Scientist: How does a small helical binder hold on to a patch of aromatic and aliphatic side chains bordered by charged loops? That is the problem posed by this MmcQ/YjbR family DNA-binding protein from Bacilli.

The target sequence is: MVTREKVFAFVEENYNVTPDYPWKTYSNYAALRHNNNEKWFGLIMDITKDKLGLTGYEKIDVLNLKVRKEFIGPLRQKKGIYQAYHMDKSNWVSINLSEVNSMNQIKDLVAESYELTM

The starting minibinder is: SVEDLTPEQEEIFMLIQMAFGGDESVETVLDYLEQALRLGITAEQLHNDAYVDEVLREFAERAAQ

The predicted pose of the binder on its target:
């Protein structure tokens, strides 16, 4: 299982980025920002799974990442990848981290989002 | 960040930040800005948050083009 802590470790190790928590009410929402321009390349939210169109109301951690427009369709066919909750649905996806088995399955998507938001 | 926002005001502030940072249309950003004003958020409060202030400045630059 991928946890938000594994995502944070990955971005710290690879990009020297630590999470930012900009909101009091949504205190567990974590933004992943570039150090040089503060643009977001990722956003982690603790939401109920119905926000992704799933049955039930269990809390899950989702990771929003920017992707290339032409890959939106194919990516949303993969297990654990959904239409973005918040953010532009033609440029972003939501990943249910509990449906990902290892960082290796998403590390290239994280890297692509980092590059696309430079 | 703006310290005196109610939870409802903070939510619309968050949606503004997410809309800009997540490549939403100008129309979507304007809609959220209108909602912020209706909830009593002032222009001064919007500009006091460093990220929101940058978003508003970049938005104004695009609108001027």
């Amino acid at each position: 299982m991928v946890t938000r802590e594994k995502v944070f470790a990955f971005v710290e190790e690879n990009y020297n980025v630590t999470p930012d928590y900009p909101w009091k009410t949504y205190s567990n929402y974590a933004a992943l920002r570039h150090n040089n321009n503060e643009k977001w390349f990722g956003l982690i939210m603790d939401i109920t799974k119905d926000k992704l169109g799933l049955t039930g109301y269990e809390k899950i951690d989702v990771l929003n990442l920017k992707v290339r427009k032409e890959f939106i369709g194919p990516l949303r066919q993969k297990k654990g990848i959904y239409q973005a909750y918040h953010m532009d649905k033609s440029n972003w996806v939501s990943i249910n981290l509990s449906e990902v088995n290892s960082m290796n399955q998403i590390k290239d998507l994280v890297a692509e989002s980092y590059e696309l938001t430079m | 960040s703006v310290e005196d926002l109610t939870p409802e005001q903070e939510e619309i502030f968050m949606l503004i930040q997410m809309a800009f940072g997540g490549d939403e249309s100008v129309e979507t950003v304007l809609d959220y800005l209108e909602q912020a004003l209706r909830l009593g958020i002032t222009a001064e409060q919007l500009h006091n948050d460093a990220y929101v202030d940058e978003v508003l400045r970049e938005f104004a630059e695009r609108a001027a083009q």

Colleague: It has to cover greasy surface while satisfying the polar groups it buries. The structures and binding effects here are all predictions, not measurements, and may be mistaken.

Scientist: Take M18S+D23W. Binder Met18 lies against target Trp23, Tyr29, Trp40, Leu43 and His86, while binder Asp23 forms a salt bridge with target Lys66 and a hydrogen bond with Trp92.

Colleague: It ranks about level with the start, which we keep. The binder shifts: its serine only grazes the hydrophobic patch, and its new tryptophan meets target Lys39. Fresh contacts, including a salt bridge from binder Asp49 to target Lys89, may offset the losses.

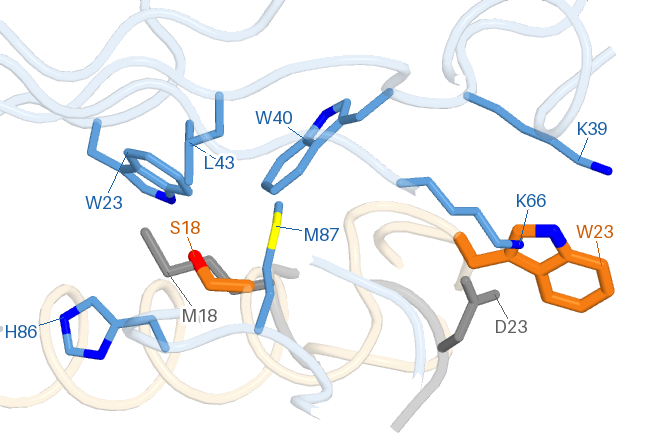
M18S+D23W, with old side chains in gray, new ones in orange, and target Trp23, Lys39, Trp40, Lys66 and His86 among the residues in blue. Throughout, dashed lines are the polar contacts of just the one model drawn; the discussion ignores those that don't recur across predictions.

Scientist: What about G22V? The backbone of binder Gly22 hydrogen-bonds to target Asp88 and Trp92.

Colleague: Predicted binding is weaker. No reliable pose emerges, so I can only suggest that this binder loop needs glycine's small size or backbone freedom.

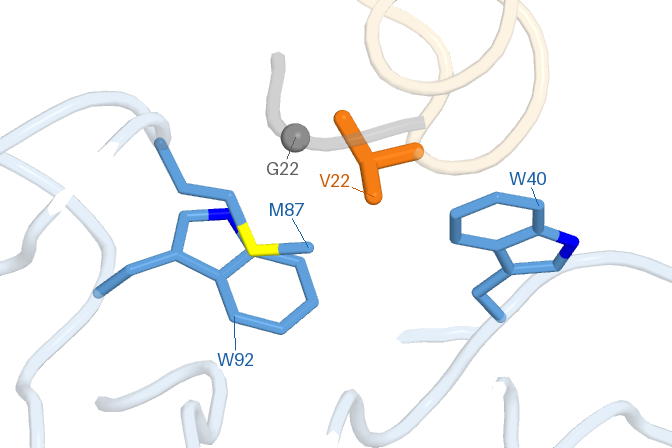
G22V beside target Trp40, Met87 and Trp92.

Scientist: And A19G? Ala19, in the binder's first helix, has no consistent contact with the target.

Colleague: That is a far better predicted binder and becomes the best design so far. Gly19 hardly reaches target His86, but the binder repositions, and its His47 and Asp49 both hydrogen-bond to that histidine. Some packing on target Trp23 and Thr25 is lost. Removing the methyl group probably allows this new seating.

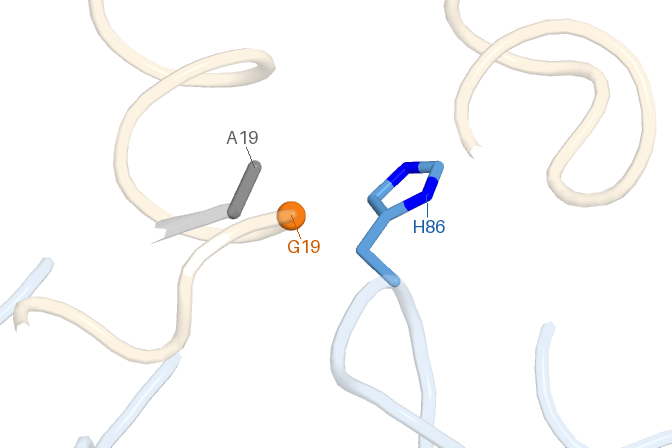
A19G with target His86.

Scientist: With Gly19 carried forward, what does G22W+H47Q do? Binder Gly22 now just brushes target Trp40, and binder His47 packs against and bonds to target His86.

Colleague: Computed binding goes down sharply. The tryptophan rests on target Lys39, Trp40 and Trp92, but the glutamine only skims Tyr85 and His86. The lost histidine bond or a strained loop could be responsible.

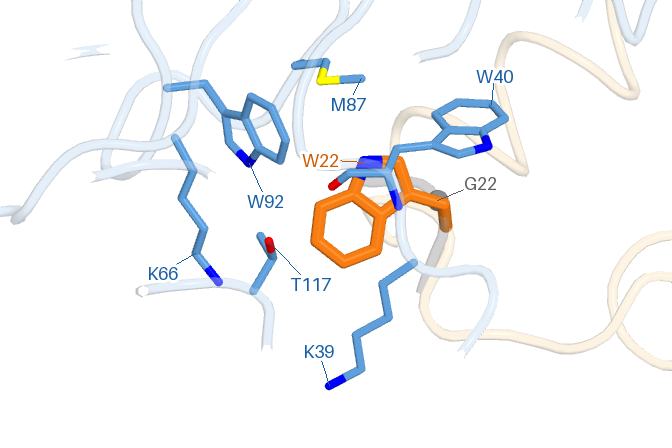
G22W among target Lys39, Trp40, Lys66, Met87 and Trp92.

Scientist: Consider E10M+L46S. Binder Glu10 lies along target Trp23 and Lys24, hydrogen-bonding to the backbone of Lys24 and Thr25 and to Thr25's side chain. Binder Leu46 grazes target His86.

Colleague: The design ranks far lower and has no dependable pose. Methionine cannot reproduce the carboxylate's bonds, and serine may weaken the binder's own packing, but the effects cannot be separated.

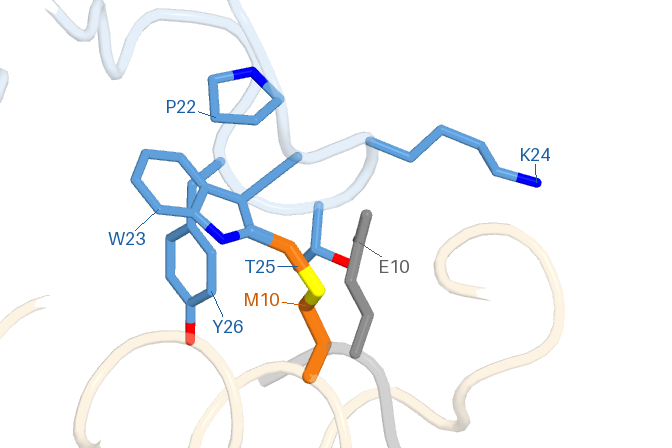
E10M beside the target loop from Pro22 to Tyr26.

Scientist: How about E11L+G22S? Binder Glu11 touches and hydrogen-bonds to target Tyr26, and binder Gly22 sits at the edge of target Trp40.

Colleague: It is predicted to bind much worse. Leucine still contacts Tyr26, and serine bonds to Trp40's backbone, yet binder His47 and Asp49 lose their hydrogen bonds to target His86. Those distant losses may outweigh the local gain.

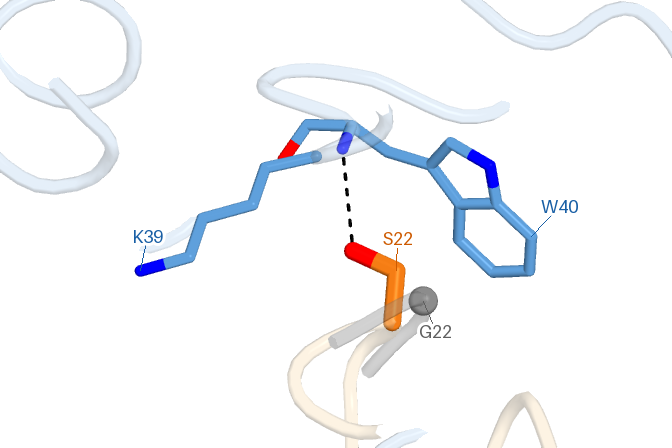
G22S with target Lys39 and Trp40.

Scientist: What happens with E10Y+Q17D? Binder Glu10 holds the target's Lys24 and Thr25, while binder Gln17 hydrogen-bonds to target Trp23 and leans on Trp40.

Colleague: Predicted binding is far weaker. Tyrosine merely brushes target Pro22, aspartate scarcely reaches Trp40, and binder Met14 leaves target Tyr26 and Tyr29. Losing both polar attachments plausibly lets the helix slip.

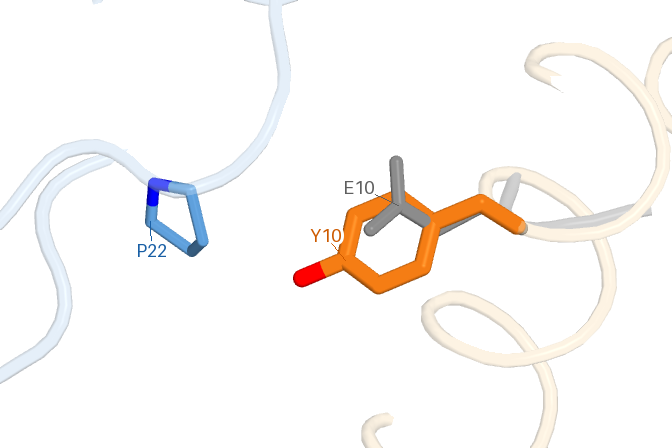
E10Y near target Pro22, with the old binder laid onto the new pose.

Scientist: And F13G+M18V? Binder Phe13 lightly touches target Trp23, and binder Met18 now nestles against target Trp40, Leu43, Met45 and His86.

Colleague: This one ranks lower. Glycine makes no lasting contact, valine trades target Met45 for Met87, and binder Asp49 loses its bond to target His86. Both replacements favor helices less than the originals do, which may contribute.

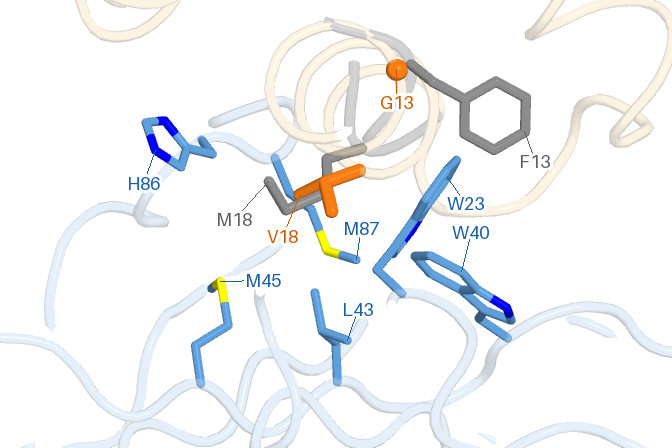
F13G+M18V with target Trp23, Trp40, Leu43, Met45, His86 and Met87.

Scientist: What of L15A+Q17M? Binder Leu15 rests against target His86, and binder Gln17 spans target Trp23 and Trp40.

Colleague: It is a much poorer predicted binder, with no trustworthy placement. Alanine offers less packing surface and methionine lacks glutamine's hydrogen-bonding amide, so either could matter.

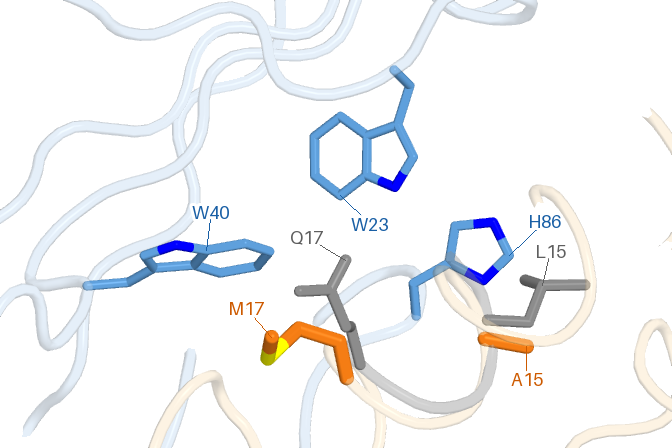
L15A+Q17M with target Trp23, Trp40 and His86.

Scientist: Then E10T+Q17F, again replacing the binder's partners for the target's Lys24 and Thr25 and its two tryptophans?

Colleague: Computed binding drops a long way. Phenylalanine lies on target Trp40 without the bond to Trp23, threonine finds no stable partner, and binder His47 lets go of target His86. Aromatic packing apparently cannot make up for the missing polar contacts.

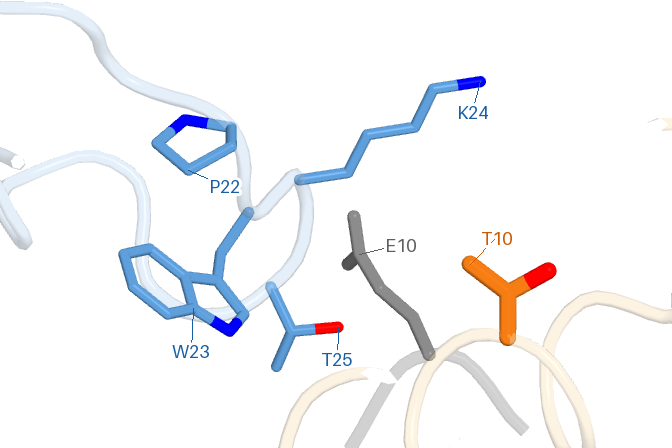
E10T beside target Pro22, Trp23, Lys24 and Thr25.

Scientist: What does E11A do? Binder Glu11 has that hydrogen bond and packing contact with target Tyr26.

Colleague: Predicted binding is essentially unchanged, so the best design so far stands. Alanine still touches Tyr26, suggesting that the hydrogen bond adds little.

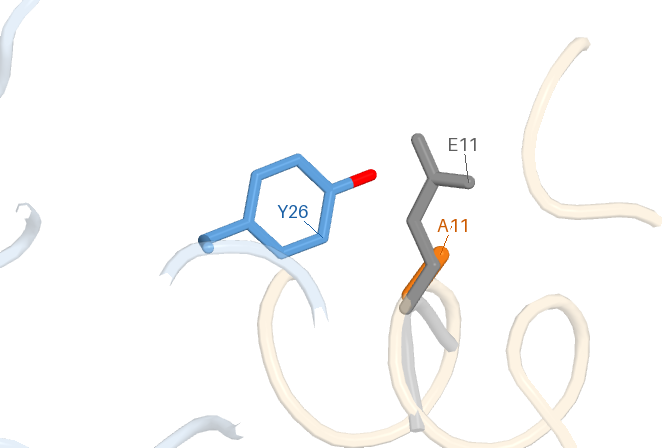
E11A with target Tyr26.

Scientist: And E11A+V52L? Besides Glu11 at target Tyr26, that changes Val52 in the binder's fourth helix, which has no regular target contact.

Colleague: The pair ranks higher, and both mutations are carried forward. Binder Ala11 stays on Tyr26 and Leu52 just reaches target His86. Binder Asp49 adds packing on His86 and a bond to its backbone, while binder Met18 gains target Met87. Since E11A alone is neutral, leucine probably supplies the benefit, perhaps by adjusting how its helix sits.

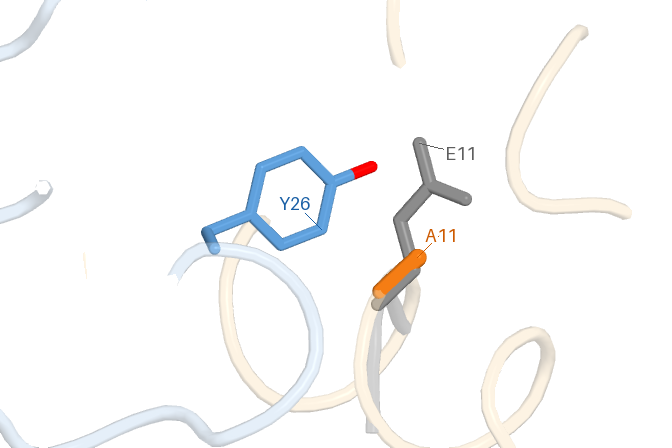
E11A next to target Tyr26.

Scientist: How does F13H fare on that background? Binder Phe13 makes only glancing contact with target Trp23.

Colleague: It is predicted to bind far worse. Histidine hydrogen-bonds to Trp23, while binder Gln17 loses its own bond there and binder Asp49 loses the backbone of target His86. The histidine may compete with glutamine for the tryptophan's single ring NH.

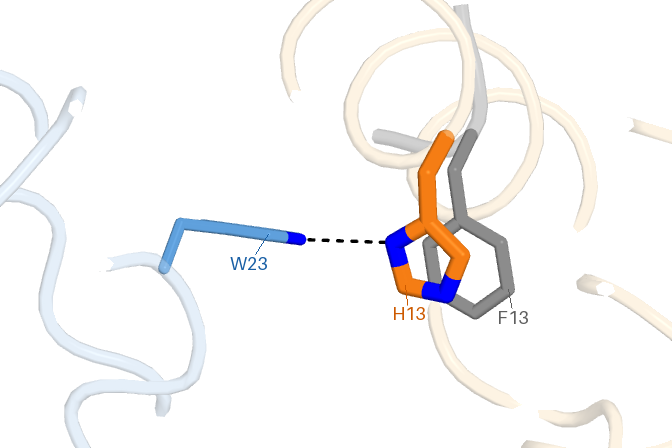
F13H with target Trp23.

Scientist: What about M18I+H47F? Binder Met18 contacts target Trp40, Leu43, Met45, His86 and Met87, and binder His47 bonds to and rests on target His86.

Colleague: Computed binding goes up, making this the best design so far. Isoleucine gives up target Met45 but adds Trp23 and Tyr29, while phenylalanine spans target Tyr26 and His86. Binder Ala11 leaves Tyr26, binder Leu52 settles against His86, and binder Asp53 forms a salt bridge with target Lys89. Better coverage of the aromatic rings may repay the lost hydrogen bond.

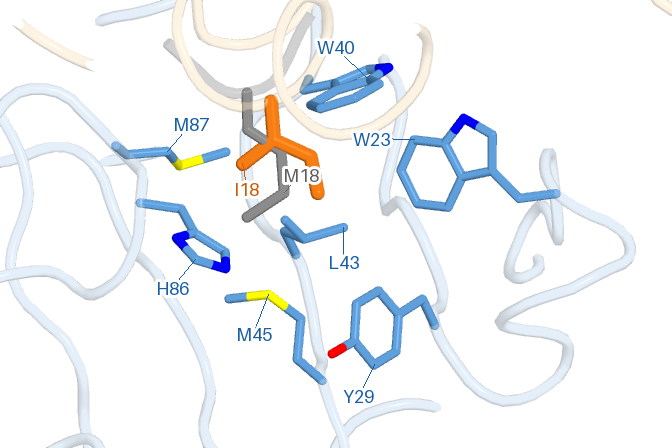
M18I among target Trp23, Tyr29, Trp40, Leu43, Met45, His86 and Met87.

Scientist: Suppose we take I18M alone, keeping binder Phe47. Binder Ile18 touches target Trp23, Tyr29, Trp40, Leu43, His86 and Met87.

Colleague: That is a poorer predicted binder, so isoleucine stays. Methionine regains target Met45 but misses Tyr29 and Met87, and the binder's Leu52 packing and Asp53 salt bridge disappear. This isolates a contribution from isoleucine, whose branched shape probably fits better in this setting.

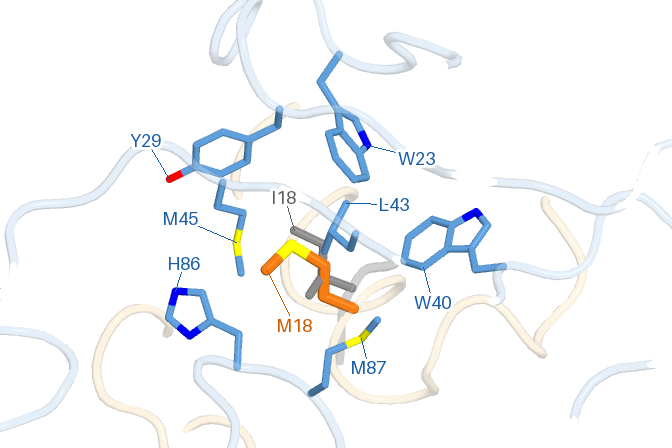
I18M among target Trp23, Tyr29, Trp40, Leu43, Met45, His86 and Met87.

Scientist: And E3L+D49S? Binder Glu3 skims target Lys24. Binder Asp49 hydrogen-bonds to the backbone and side chain of target His86 and pairs with Lys89's charge.

Colleague: It ranks much lower. Leucine has no persistent contact, and serine makes only a hydrogen bond to Lys89. Losing the carboxylate is the likelier cause, though the mutations are not separated.

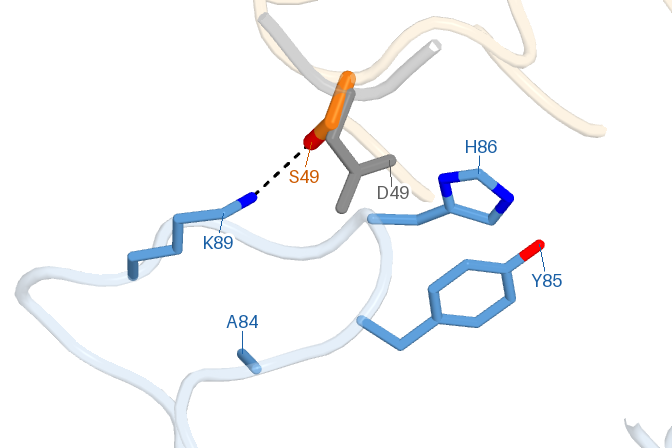
D49S with target Ala84, Tyr85, His86 and Lys89.

Scientist: What does F47N+D49N give? Binder Phe47 lies against target Tyr26 and His86, and binder Asp49 engages target His86 and Lys89.

Colleague: Predicted binding is much weaker, and the pose is too uncertain to read contacts from. Removing an aromatic ring and a negative charge together may loosen the hold on that target loop.

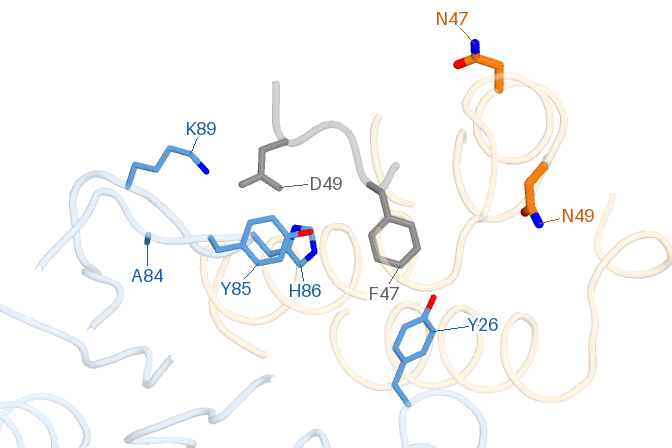
F47N+D49N laid onto the earlier design's pose, with target Tyr26, Ala84, Tyr85, His86 and Lys89.

Scientist: Which design is best overall?

Colleague: The one carrying E11A+M18I+A19G+H47F+V52L. It ranks far higher than the start, and its interface is predicted with confidence.

Its sequence is: SVEDLTPEQEAIFMLIQIGFGGDESVETVLDYLEQALRLGITAEQLFNDAYLDEVLREFAERAAQ

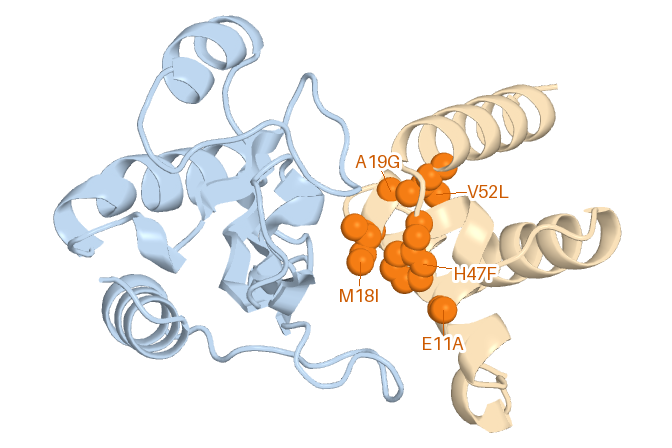
The whole final complex, with the target pale blue, the binder pale orange and side chains that differ from the start as orange spheres.

Scientist: So what does this target want from a binder?

Colleague: The predictions favor a hydrophobic center with polar attachments around it. On the binder's first helix, Met14 and a branched Ile18 cover target Trp23 and Tyr29, with Ile18 extending to Trp40 and Leu43. The binder's Glu10 carboxylate holds target Lys24 and Thr25, and its Gln17 amide bonds to target Trp23.

Around target His86, they favor nonpolar binder residues Leu15, Phe47 and Leu52, with glycine at position 19 apparently making room. Acidic binder Asp49 bonds to that histidine and joins binder Asp53 in pairing with target Lys89. At binder position 11, alanine is enough.

They disfavor histidine at binder position 13 and valine at 22, and no design replacing Gly22 holds its rank. Designs that replace binder Glu10, Gln17 or Asp49 all rank far lower, although each carries a second mutation, so preserving those polar groups is the cautious choice.